# Shaping a nanobody against a DUF4249 family protein

A phenylalanine sits in a surface loop of our target, a DUF4249 family protein from Ignavibacteria, and all three binding loops (CDRs) of the starting nanobody lean on it. Around it lies a mix of aromatic, polar and charged side chains.

Target sequence: MKKFLEILLITTMLLFFSLSCREEVIEPNIFVENVNDPVQLNERNSYTFLLNANSFSMDLTVFPFINSSRSRISVTLIDYQAGYAKLTIQDYDNRERYTYFAAEDISLYTDIIDGYIPESVIIRTEDFSGKIKIELRKSL

Starting nanobody: EVQLVESGGGLVQAGGSLGLSCSASGLTVSDAFMGWYRQAPGKQREFVARIIWDDFTNYADTVKGRFTISRDNAKNTVYLQMNSLKPEDTAVYYCSSRTLEGGTYWGQGTLVTVSS

Structure prediction before any mutation:
């Protein structure tokens, strides 16, 4: 009885640990099923934008929750066919501090944003076709 | 149902000090971007100071070193201590909040007048 309970507790701890690590490490899939229906995850120190686009034009402003003046931007674009996506980051004075233009397949682009808190992120597409992931995260 | 109520505005001489308070209801100040903005007559509203979770703070360059934002979580209240005041600091000061759910909220404002 006691050994069975101990084995059950250890097994449960291992399973929970595996599930927690797996869940914490698994990033959102860049592929989203819904066409022209962007998915956003806005969390403390992490913003993710996902879009599966077919001739899609949009203009989205989001206010990330990053408590640092140092952040990392990441962009992945696959299955590019047409149009473009544009990323703009503004500071508290609405100054455009960062601009990135995506109009080709991008396996992984990264860059550091330093010296200001990202106040707003503007994502614009114009007749865009492709699958894009944009991430903004607090940098260590 | 979010309400932000500013208090502490008034007339003060240049070089003086003034403390503003922002009492919040309908949100928890320690979970939001809490901040102060100001608007002088004929000007656009401008950022002054912000306090975020883990006491991370951010200041406009024009007030850095003179103003201090702080928070009392038990009173659900945010403060702006303004020192070394200048006539250029004359404005209506607004408390602001932004939550993860996407709501942006403003107080009614409190007038600060800095005389020479």
């Amino acid at each position: 009885m006691k050994k069975f309970l101990e084995i059950l507790l250890i097994t449960t701890m291992l399973l929970f640990f595996s599930l927690s690590c797996r869940e914490e490490v698994i990033e959102p899939n860049i592929f989203v099923e819904n066409v022209n229906d962007p998915v956003q995850l806005n969390e403390r120190n992490s913003y993710t934008f996902l879009l599966n686009a077919n001739s899609f034009s949009m203009d989205l402003t989001v206010f990330p929750f990053i408590n640092s003046s140092r952040s990392r931007i990441s962009v992945t674009l696959i299955d590019y066919q047409a149009g473009y996506a544009k990323l703009t980051i503004q500071d508290y004075d609405n100054r455009e501090r960062y601009t990135y233009f995506a109009a080709e397949d991008i396996s992984l682009y990264t860059d550091i944003i330093d010296g200001y808190i990202p106040e707003s992120v503007i994502i614009r597409t114009e007749d865009f076709s492709g699958k894009i992931k944009i991430e903004l995260r607090k940098s260590l | 149902e979010v309400q932000l109520v500013e208090s502490g505005g008034g007339l003060v001489q240049a070089g003086g000090s003034l403390g503003l308070s922002c009492s919040a209801s309908g949100l928890t100040v320690s979970d939001a971007f809490m901040g102060w903005y100001r608007q002088a007559p004929g000007k656009q509203r401008e950022f002054v100071a912000r306090i975020i979770w883990d006491d991370f703070t951010n200041y406009a360059d024009t007030v850095k070193g003179r103003f201090t934002i702080s928070r009392d979580n038990a009173k659900n209240t945010v403060y702006l201590q303004m020192n070394s005041l200048k006539p250029e600091d004359t404005a209506v000061y607004y408390c602001s909040s932004r939550t993860l759910e996407g709501g942006t909220y403003w107080g009614q404002g409190t007038l600060v007048t800095v005389s020479s």

All structures and binding effects here are computed, and none is measured. Numbering runs sequentially along each chain, with no antibody scheme. Every swap is in the binder, and each variant faces the best design so far, the incumbent.

## 1. Position 33

Q: Binder Phe33, in CDR1, rests on that loop phenylalanine, target Phe65. With arginine in place of Phe33, is the variant at least as good as the start?

A: Yes, it is predicted to surpass it, and becomes the incumbent. Arg33 still lies against Phe65, but adds a salt bridge to target Glu119 and hydrogen bonds to the backbones of target Pro64 and Glu119. Arginine probably suits this spot because its hydrocarbon stem can cover a ring while its charged tip reaches polar partners.

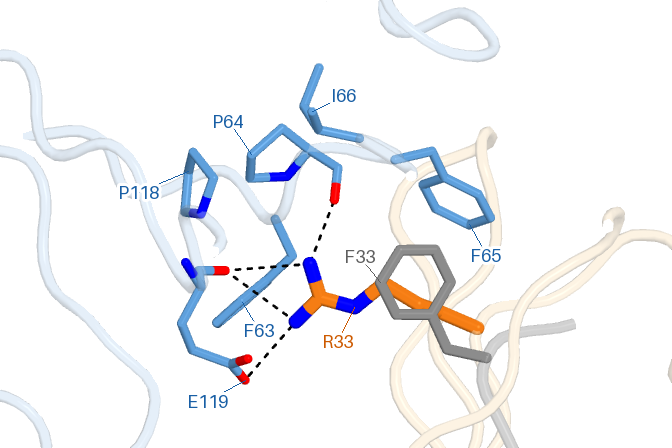
Arginine (orange) in place of Phe33 (gray), with target residues including Pro64, Phe65 and Glu119 in blue. Only one of the repeated predictions is pictured each time, with dashes for its possible hydrogen bonds; a bond that most other predictions lack is treated as absent in the text.

## 2. Positions 31 and 52

Q: Binder Asp31 in CDR1 forms a salt bridge with target Arg44, and Ile52 in CDR2 touches target Asn67. Do asparagine in place of Asp31 and valine in place of Ile52 make a better binder?

A: No, a worse one by prediction, so both are dropped. Asn31 holds Arg44 by only a hydrogen bond, and the shorter Val52 hardly reaches Asn67. Either change, or both, could be responsible.

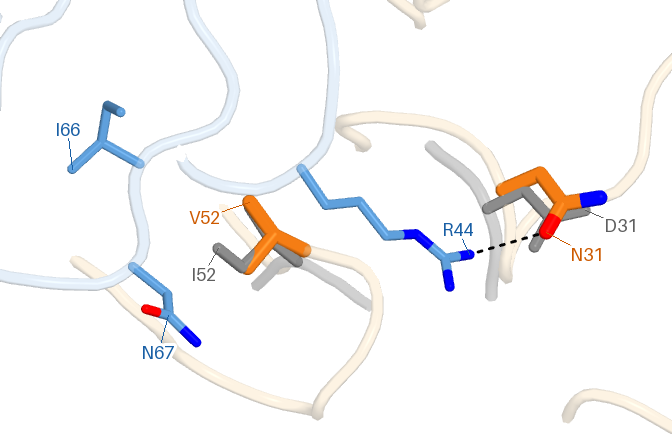
Asparagine in place of Asp31 and valine in place of Ile52, with target Arg44, Ile66 and Asn67.

## 3. Positions 31, 33, 99 and 104

Q: Binder Asp31 and Arg33 pair with target Arg44 and Glu119, while CDR3's Thr99 and Thr104 graze target Phe65 and Phe63. What is the impact of glutamate in place of Asp31, lysine in place of Arg33 and leucine in place of both threonines?

A: Negative, the prediction says, and the incumbent stays. Both salt bridges disappear although the charges are preserved, and neither leucine gains a real contact. Side-chain geometry may matter as well as charge, but no single swap can be blamed.

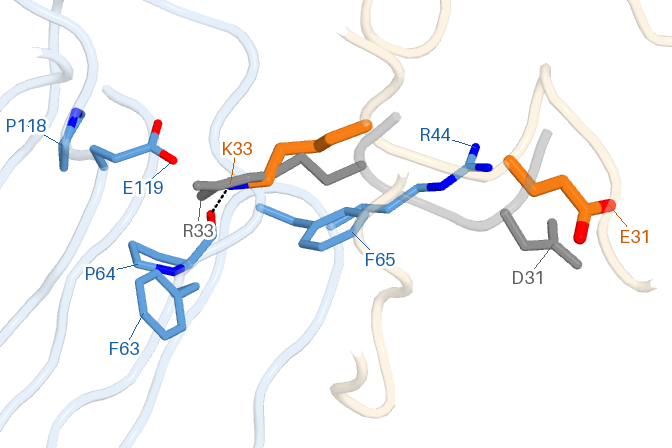
Lysine in place of Arg33 and glutamate in place of Asp31, with target Arg44, Phe65 and Glu119.

## 4. Position 33

Q: Binder Arg33 engages target Pro64, Phe65 and Glu119. Does histidine in place of Arg33 favour binding or disfavour it?

A: It strongly disfavours predicted binding, so arginine stays. His33 keeps only the Phe65 contact. Shorter and mostly uncharged, histidine probably cannot rebuild the polar network around Glu119.

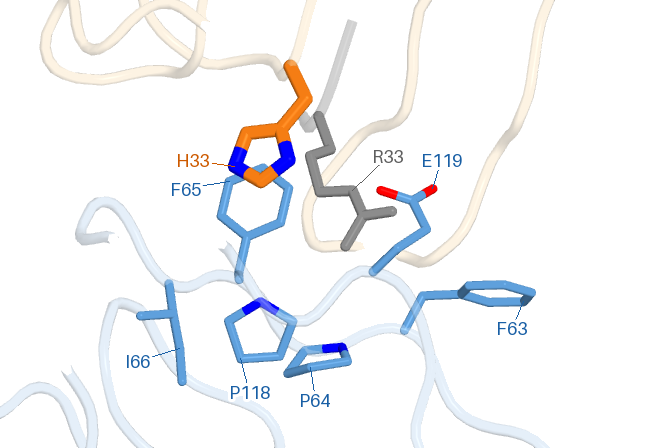
Histidine in place of Arg33, with target Pro64, Phe65 and Glu119.

## 5. Positions 59 and 104

Q: Binder Tyr59 in CDR2 only brushes target Tyr92, as Thr104 does target Phe63. Do phenylalanine in place of Tyr59 and glycine in place of Thr104 reach the incumbent's standard?

A: Yes, they roughly match its predicted binding, though without displacing it. Phe59 remains marginal and Gly104 has no lasting contact, suggesting that neither original side chain contributes much.

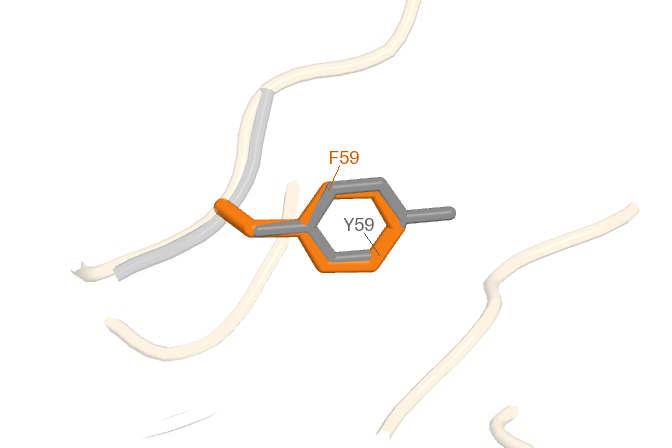
Phenylalanine in place of Tyr59, with no target residue near enough to draw.

## 6. Position 99

Q: Binder Thr99 skims target Phe65. Does valine in place of Thr99 make a better binder?

A: No, it is predicted to be worse, and threonine stays. Val99 is just as peripheral, but hydrogen bonds shift elsewhere: binder Arg33 and Tyr37 lose theirs to target Glu119. Since the two side chains are similar in size, threonine's hydroxyl may help set the loop's shape.

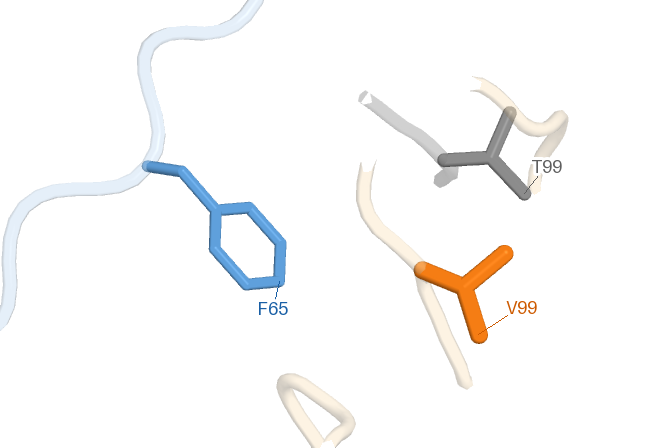
Valine in place of Thr99, with target Phe65.

## 7. Positions 53 and 98

Q: In CDR2, Trp53 lies against target Arg44, Asn45, Phe65 and Asn67. In CDR3, Arg98 touches target Phe63 and pairs with Glu119. What is the impact of histidine in place of Trp53 and isoleucine in place of Arg98?

A: Positive, as modelled, and this is the new incumbent. His53 keeps most of the packing and hydrogen bonds to Asn45 and Asn67, while binder Ser30 gains a backbone hydrogen bond to Arg44. Ile98 gives up the salt bridge but retains Phe63, a natural partner for a nonpolar side chain. Either swap could contribute.

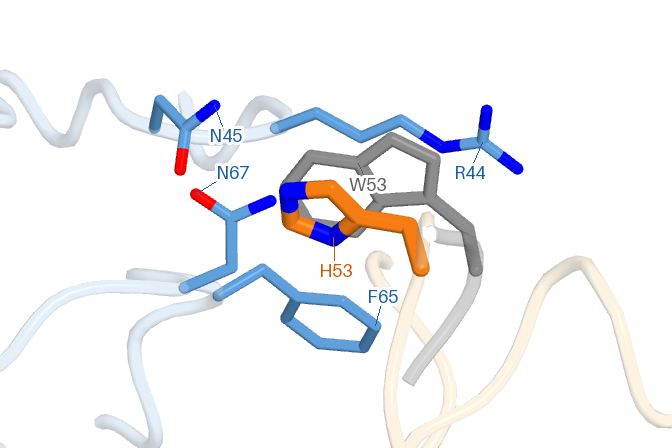
Histidine in place of Trp53, with target Arg44, Asn45, Phe65 and Asn67.

## 8. Positions 33 and 58

Q: Binder Arg33 now spans target Phe63, Pro64, Phe65 and Glu119, and CDR2's Asn58 contacts target Ile117 and Glu119. Does histidine in place of both Arg33 and Asn58 favour binding or disfavour it?

A: It heavily disfavours computed binding, and the variant is discarded. His33 reaches Pro64 and Phe65, and His58 settles on target Tyr92, but neither holds Glu119. That echoes variant 4, although the second swap may add to the damage.

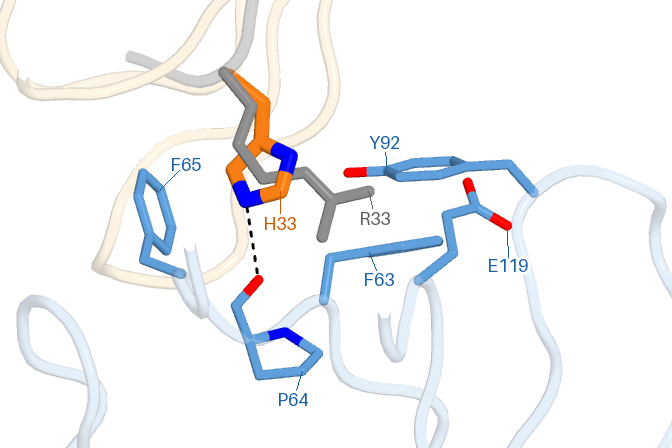
Histidine in place of Arg33, with target Pro64, Phe65, Tyr92 and Glu119.

## 9. Positions 33, 53, 56 and 98

Q: Binder Arg33 holds target Glu119, His53 bonds to target Asn45 and Asn67, Phe56 in CDR2 covers target Asn67, Ser68 and Ile117, and Ile98 meets target Phe63. Can tyrosine in place of Arg33, tryptophan in place of His53, threonine in place of Phe56 and arginine in place of Ile98 equal the incumbent?

A: No, predicted binding falls far short. Tyr33 misses Glu119, Trp53 lacks histidine's hydrogen bonds, and Thr56 scarcely meets the target. Arg98 regains its bridge to Glu119, which apparently cannot offset the combined losses.

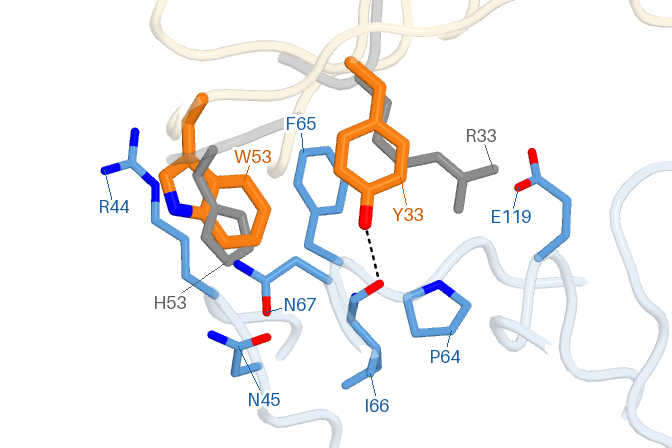
Tryptophan in place of His53 and tyrosine in place of Arg33, with target Arg44, Phe65, Asn67 and Glu119.

## 10. Positions 33, 53, 59 and 100

Q: Binder Arg33 and His53 still have those partners, Tyr59 brushes target Tyr92, and CDR3's Leu100 nestles against target Asn42, Glu43 and Phe65. Do threonine in place of Arg33, tyrosine in place of His53, lysine in place of Tyr59 and valine in place of Leu100 make a better binder?

A: No, the prediction is far worse, and none is kept. No reliable bound arrangement emerges, so there are no contacts to explain the result.

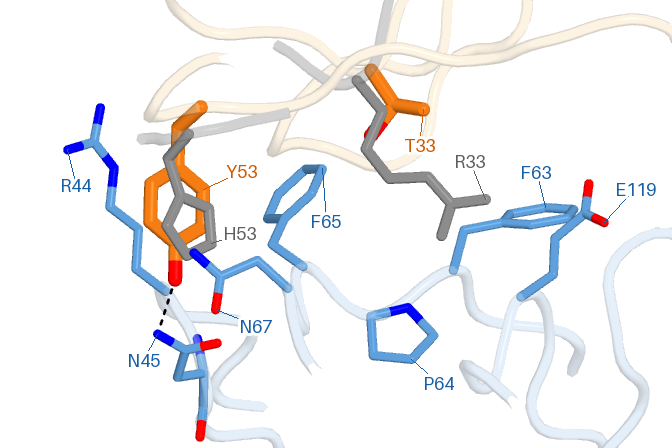
Tyrosine in place of His53 and threonine in place of Arg33, with target Arg44, Phe65, Asn67 and Glu119.

## 11. Position 53

Q: Binder His53 sits among target Arg44, Asn45, Phe65 and Asn67. What is the impact of tyrosine in place of His53 alone?

A: Strongly negative for predicted binding, so histidine stays. Tyr53 keeps the packing and hydrogen bonds to Asn45 and the Phe65 backbone, though bonds from binder positions 53 and 54 to Asn67 vanish. These contacts do not explain so large a drop.

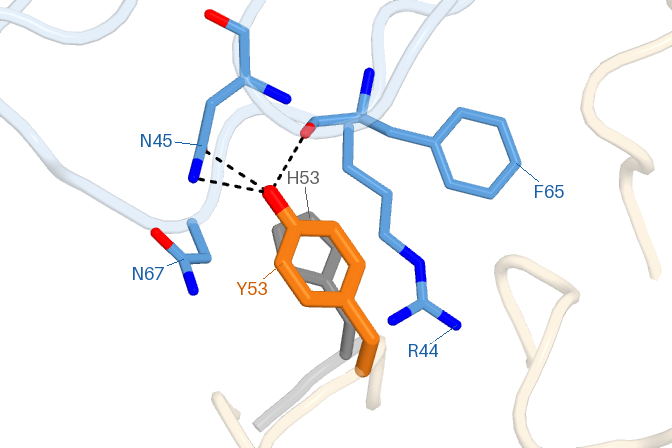
Tyrosine in place of His53, with target Arg44, Asn45, Phe65 and Asn67.

## 12. Position 53

Q: Binder His53 hydrogen bonds to target Asn45 and Asn67. Does tryptophan in place of His53, restoring the original residue, favour binding or disfavour it?

A: It disfavours modelled binding and is not kept. Trp53 covers the same patch without those bonds, and binder Ser30 loses its backbone bond to target Arg44. The bulkier ring may fit less well, and the reversal suggests that histidine helps in variant 7.

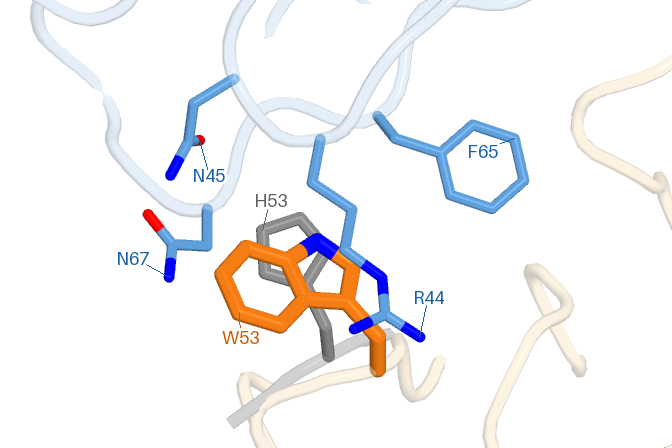
Tryptophan in place of His53, with target Arg44, Asn45, Phe65 and Asn67.

## 13. Position 50

Q: Binder Arg50, in CDR2, forms a salt bridge with target Glu119. Does isoleucine in place of Arg50 clear the bar set by the incumbent?

A: Yes, it is predicted to surpass it, and takes over. Ile50 lies against target Tyr92, and binder Arg33 now also touches and hydrogen bonds to that tyrosine. With Arg33 already serving Glu119, a second positive charge is probably worth less than nonpolar contact with the ring.

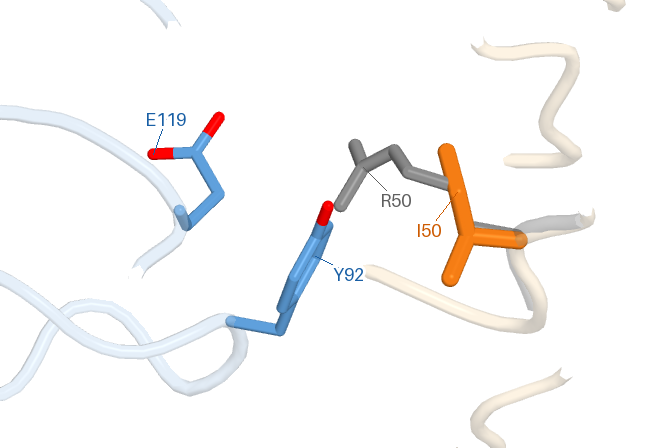
Isoleucine in place of Arg50, with target Tyr92 and Glu119.

## 14. Positions 30 and 31

Q: CDR1 holds target Arg44 through a backbone hydrogen bond at Ser30 and a salt bridge at Asp31. Do glutamate in place of Ser30 and tyrosine in place of Asp31 make a better binder?

A: No, predicted binding is about the same, and the incumbent remains. Both new residues only graze Arg44. The two lost links seem dispensable here, unless something unseen in the contacts compensates.

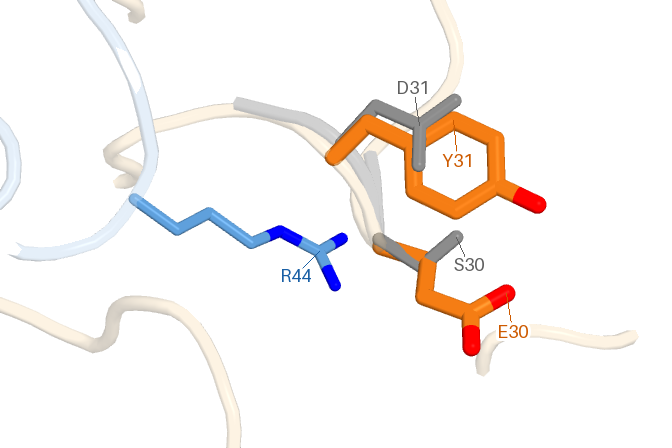
Tyrosine in place of Asp31 and glutamate in place of Ser30, with target Arg44.

## 15. Positions 30, 52, 53 and 56

Q: Binder Ser30 bonds to target Arg44, while binder Ile52, His53 and Phe56 surround target Asn67. What is the impact of aspartate in place of Ser30, leucine in place of Ile52, phenylalanine in place of His53 and valine in place of Phe56?

A: Positive, by prediction, and all four are carried forward. Asp30 keeps the backbone bond, Leu52 extends to target Ile117, and Val56 retains only Asn67. Phe53 fills histidine's site without its side-chain hydrogen bonds, so those appear optional. CDR2 may pack better overall, but the credit cannot be divided.

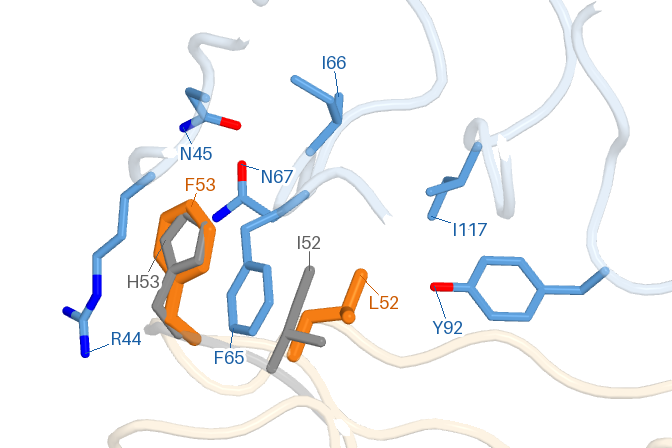
Phenylalanine in place of His53 and leucine in place of Ile52, with target Arg44, Phe65, Asn67 and Ile117.

## 16. Positions 99 and 100

Q: Binder Thr99 skims target Phe65, and Leu100 presses on target Asn42, Glu43 and Phe65. Do valine in place of Thr99 and glycine in place of Leu100 favour binding or disfavour it?

A: They sharply disfavour predicted binding and are dropped. Val99 has no stable contact, and Gly100 hardly meets the target. Glycine removes leucine's packing and may loosen CDR3, but valine is costly alone in variant 6, so both may matter.

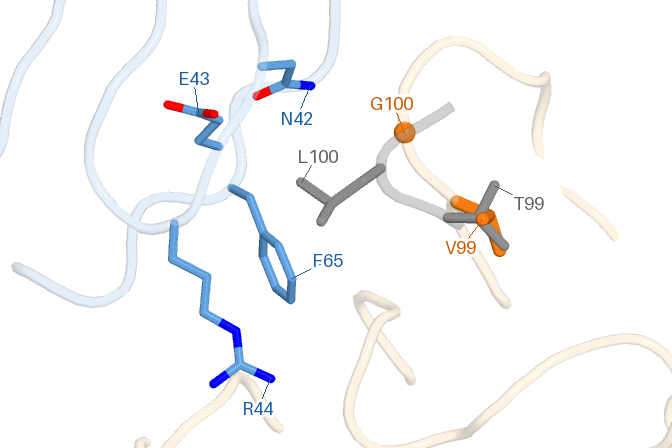
Glycine in place of Leu100 and valine in place of Thr99, with target Asn42, Glu43, Arg44 and Phe65.

## 17. Positions 31, 50, 54 and 98

Q: Binder Asp31 pairs with target Arg44, Ile50 meets target Tyr92, Asp54 in CDR2 grazes target Asn67, and Ile98 touches target Phe63. Can isoleucine in place of Asp31, valine in place of Ile50, serine in place of Asp54 and glutamate in place of Ile98 equal the incumbent?

A: No, predicted binding falls short. Val50 and Ser54 preserve their contacts, but CDR1 loses its bonds to Arg44. Glu98 still touches Phe63 while bringing a negative charge near target Glu119. Repulsion is a plausible cause, though it is not isolated.

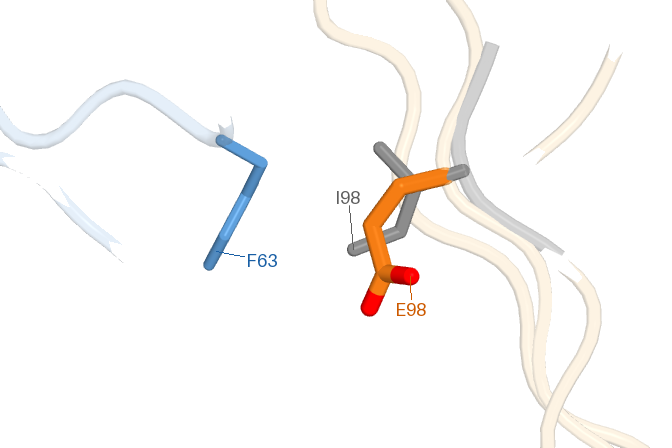
Glutamate in place of Ile98, with target Phe63.

## What this target wants

The best design is variant 15, which accumulates the swaps of variants 1, 7, 13 and 15. It is predicted to bind far better than the start, with a confidently modelled interface.

Final sequence: EVQLVESGGGLVQAGGSLGLSCSASGLTVDDARMGWYRQAPGKQREFVAIILFDDVTNYADTVKGRFTISRDNAKNTVYLQMNSLKPEDTAVYYCSSITLEGGTYWGQGTLVTVSS

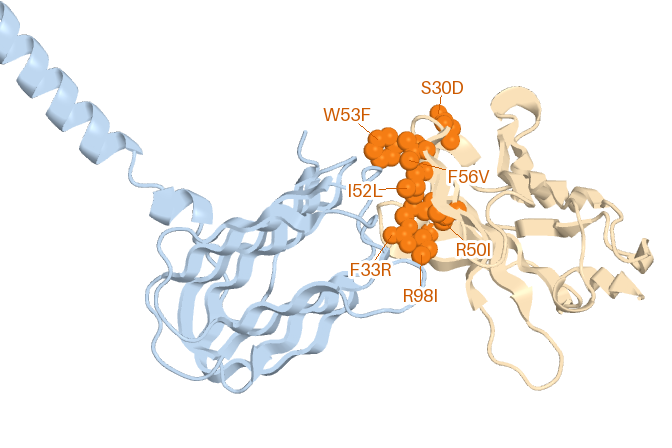
The final complex, with the target pale blue, the binder pale orange and side chains that differ from the start as orange spheres.

Above all, the predictions favour arginine at binder position 33, where it lies against target Phe63, Phe65 and Tyr92 while bonding to Glu119 and the Pro64 backbone. Every variant that replaces it does worse.

Around that arginine, they favour nonpolar side chains: Ile50 on target Tyr92, Leu52 on target Asn67 and Ile117, Ile98 on target Phe63, and Leu100 on target Asn42, Glu43 and Phe65. Of these, only Ile50 is tested alone. Binder position 53 seems to suit a compact ring, either histidine or, alongside other swaps, phenylalanine.

The predictions argue against tyrosine or tryptophan at 53 and valine at 99, and more tentatively against glycine at 100 or a negative charge at 98. Salt bridges are not equally valuable: the one from binder position 33 persists through every improvement, while those from 50 and 98 are given up as predicted binding gets better.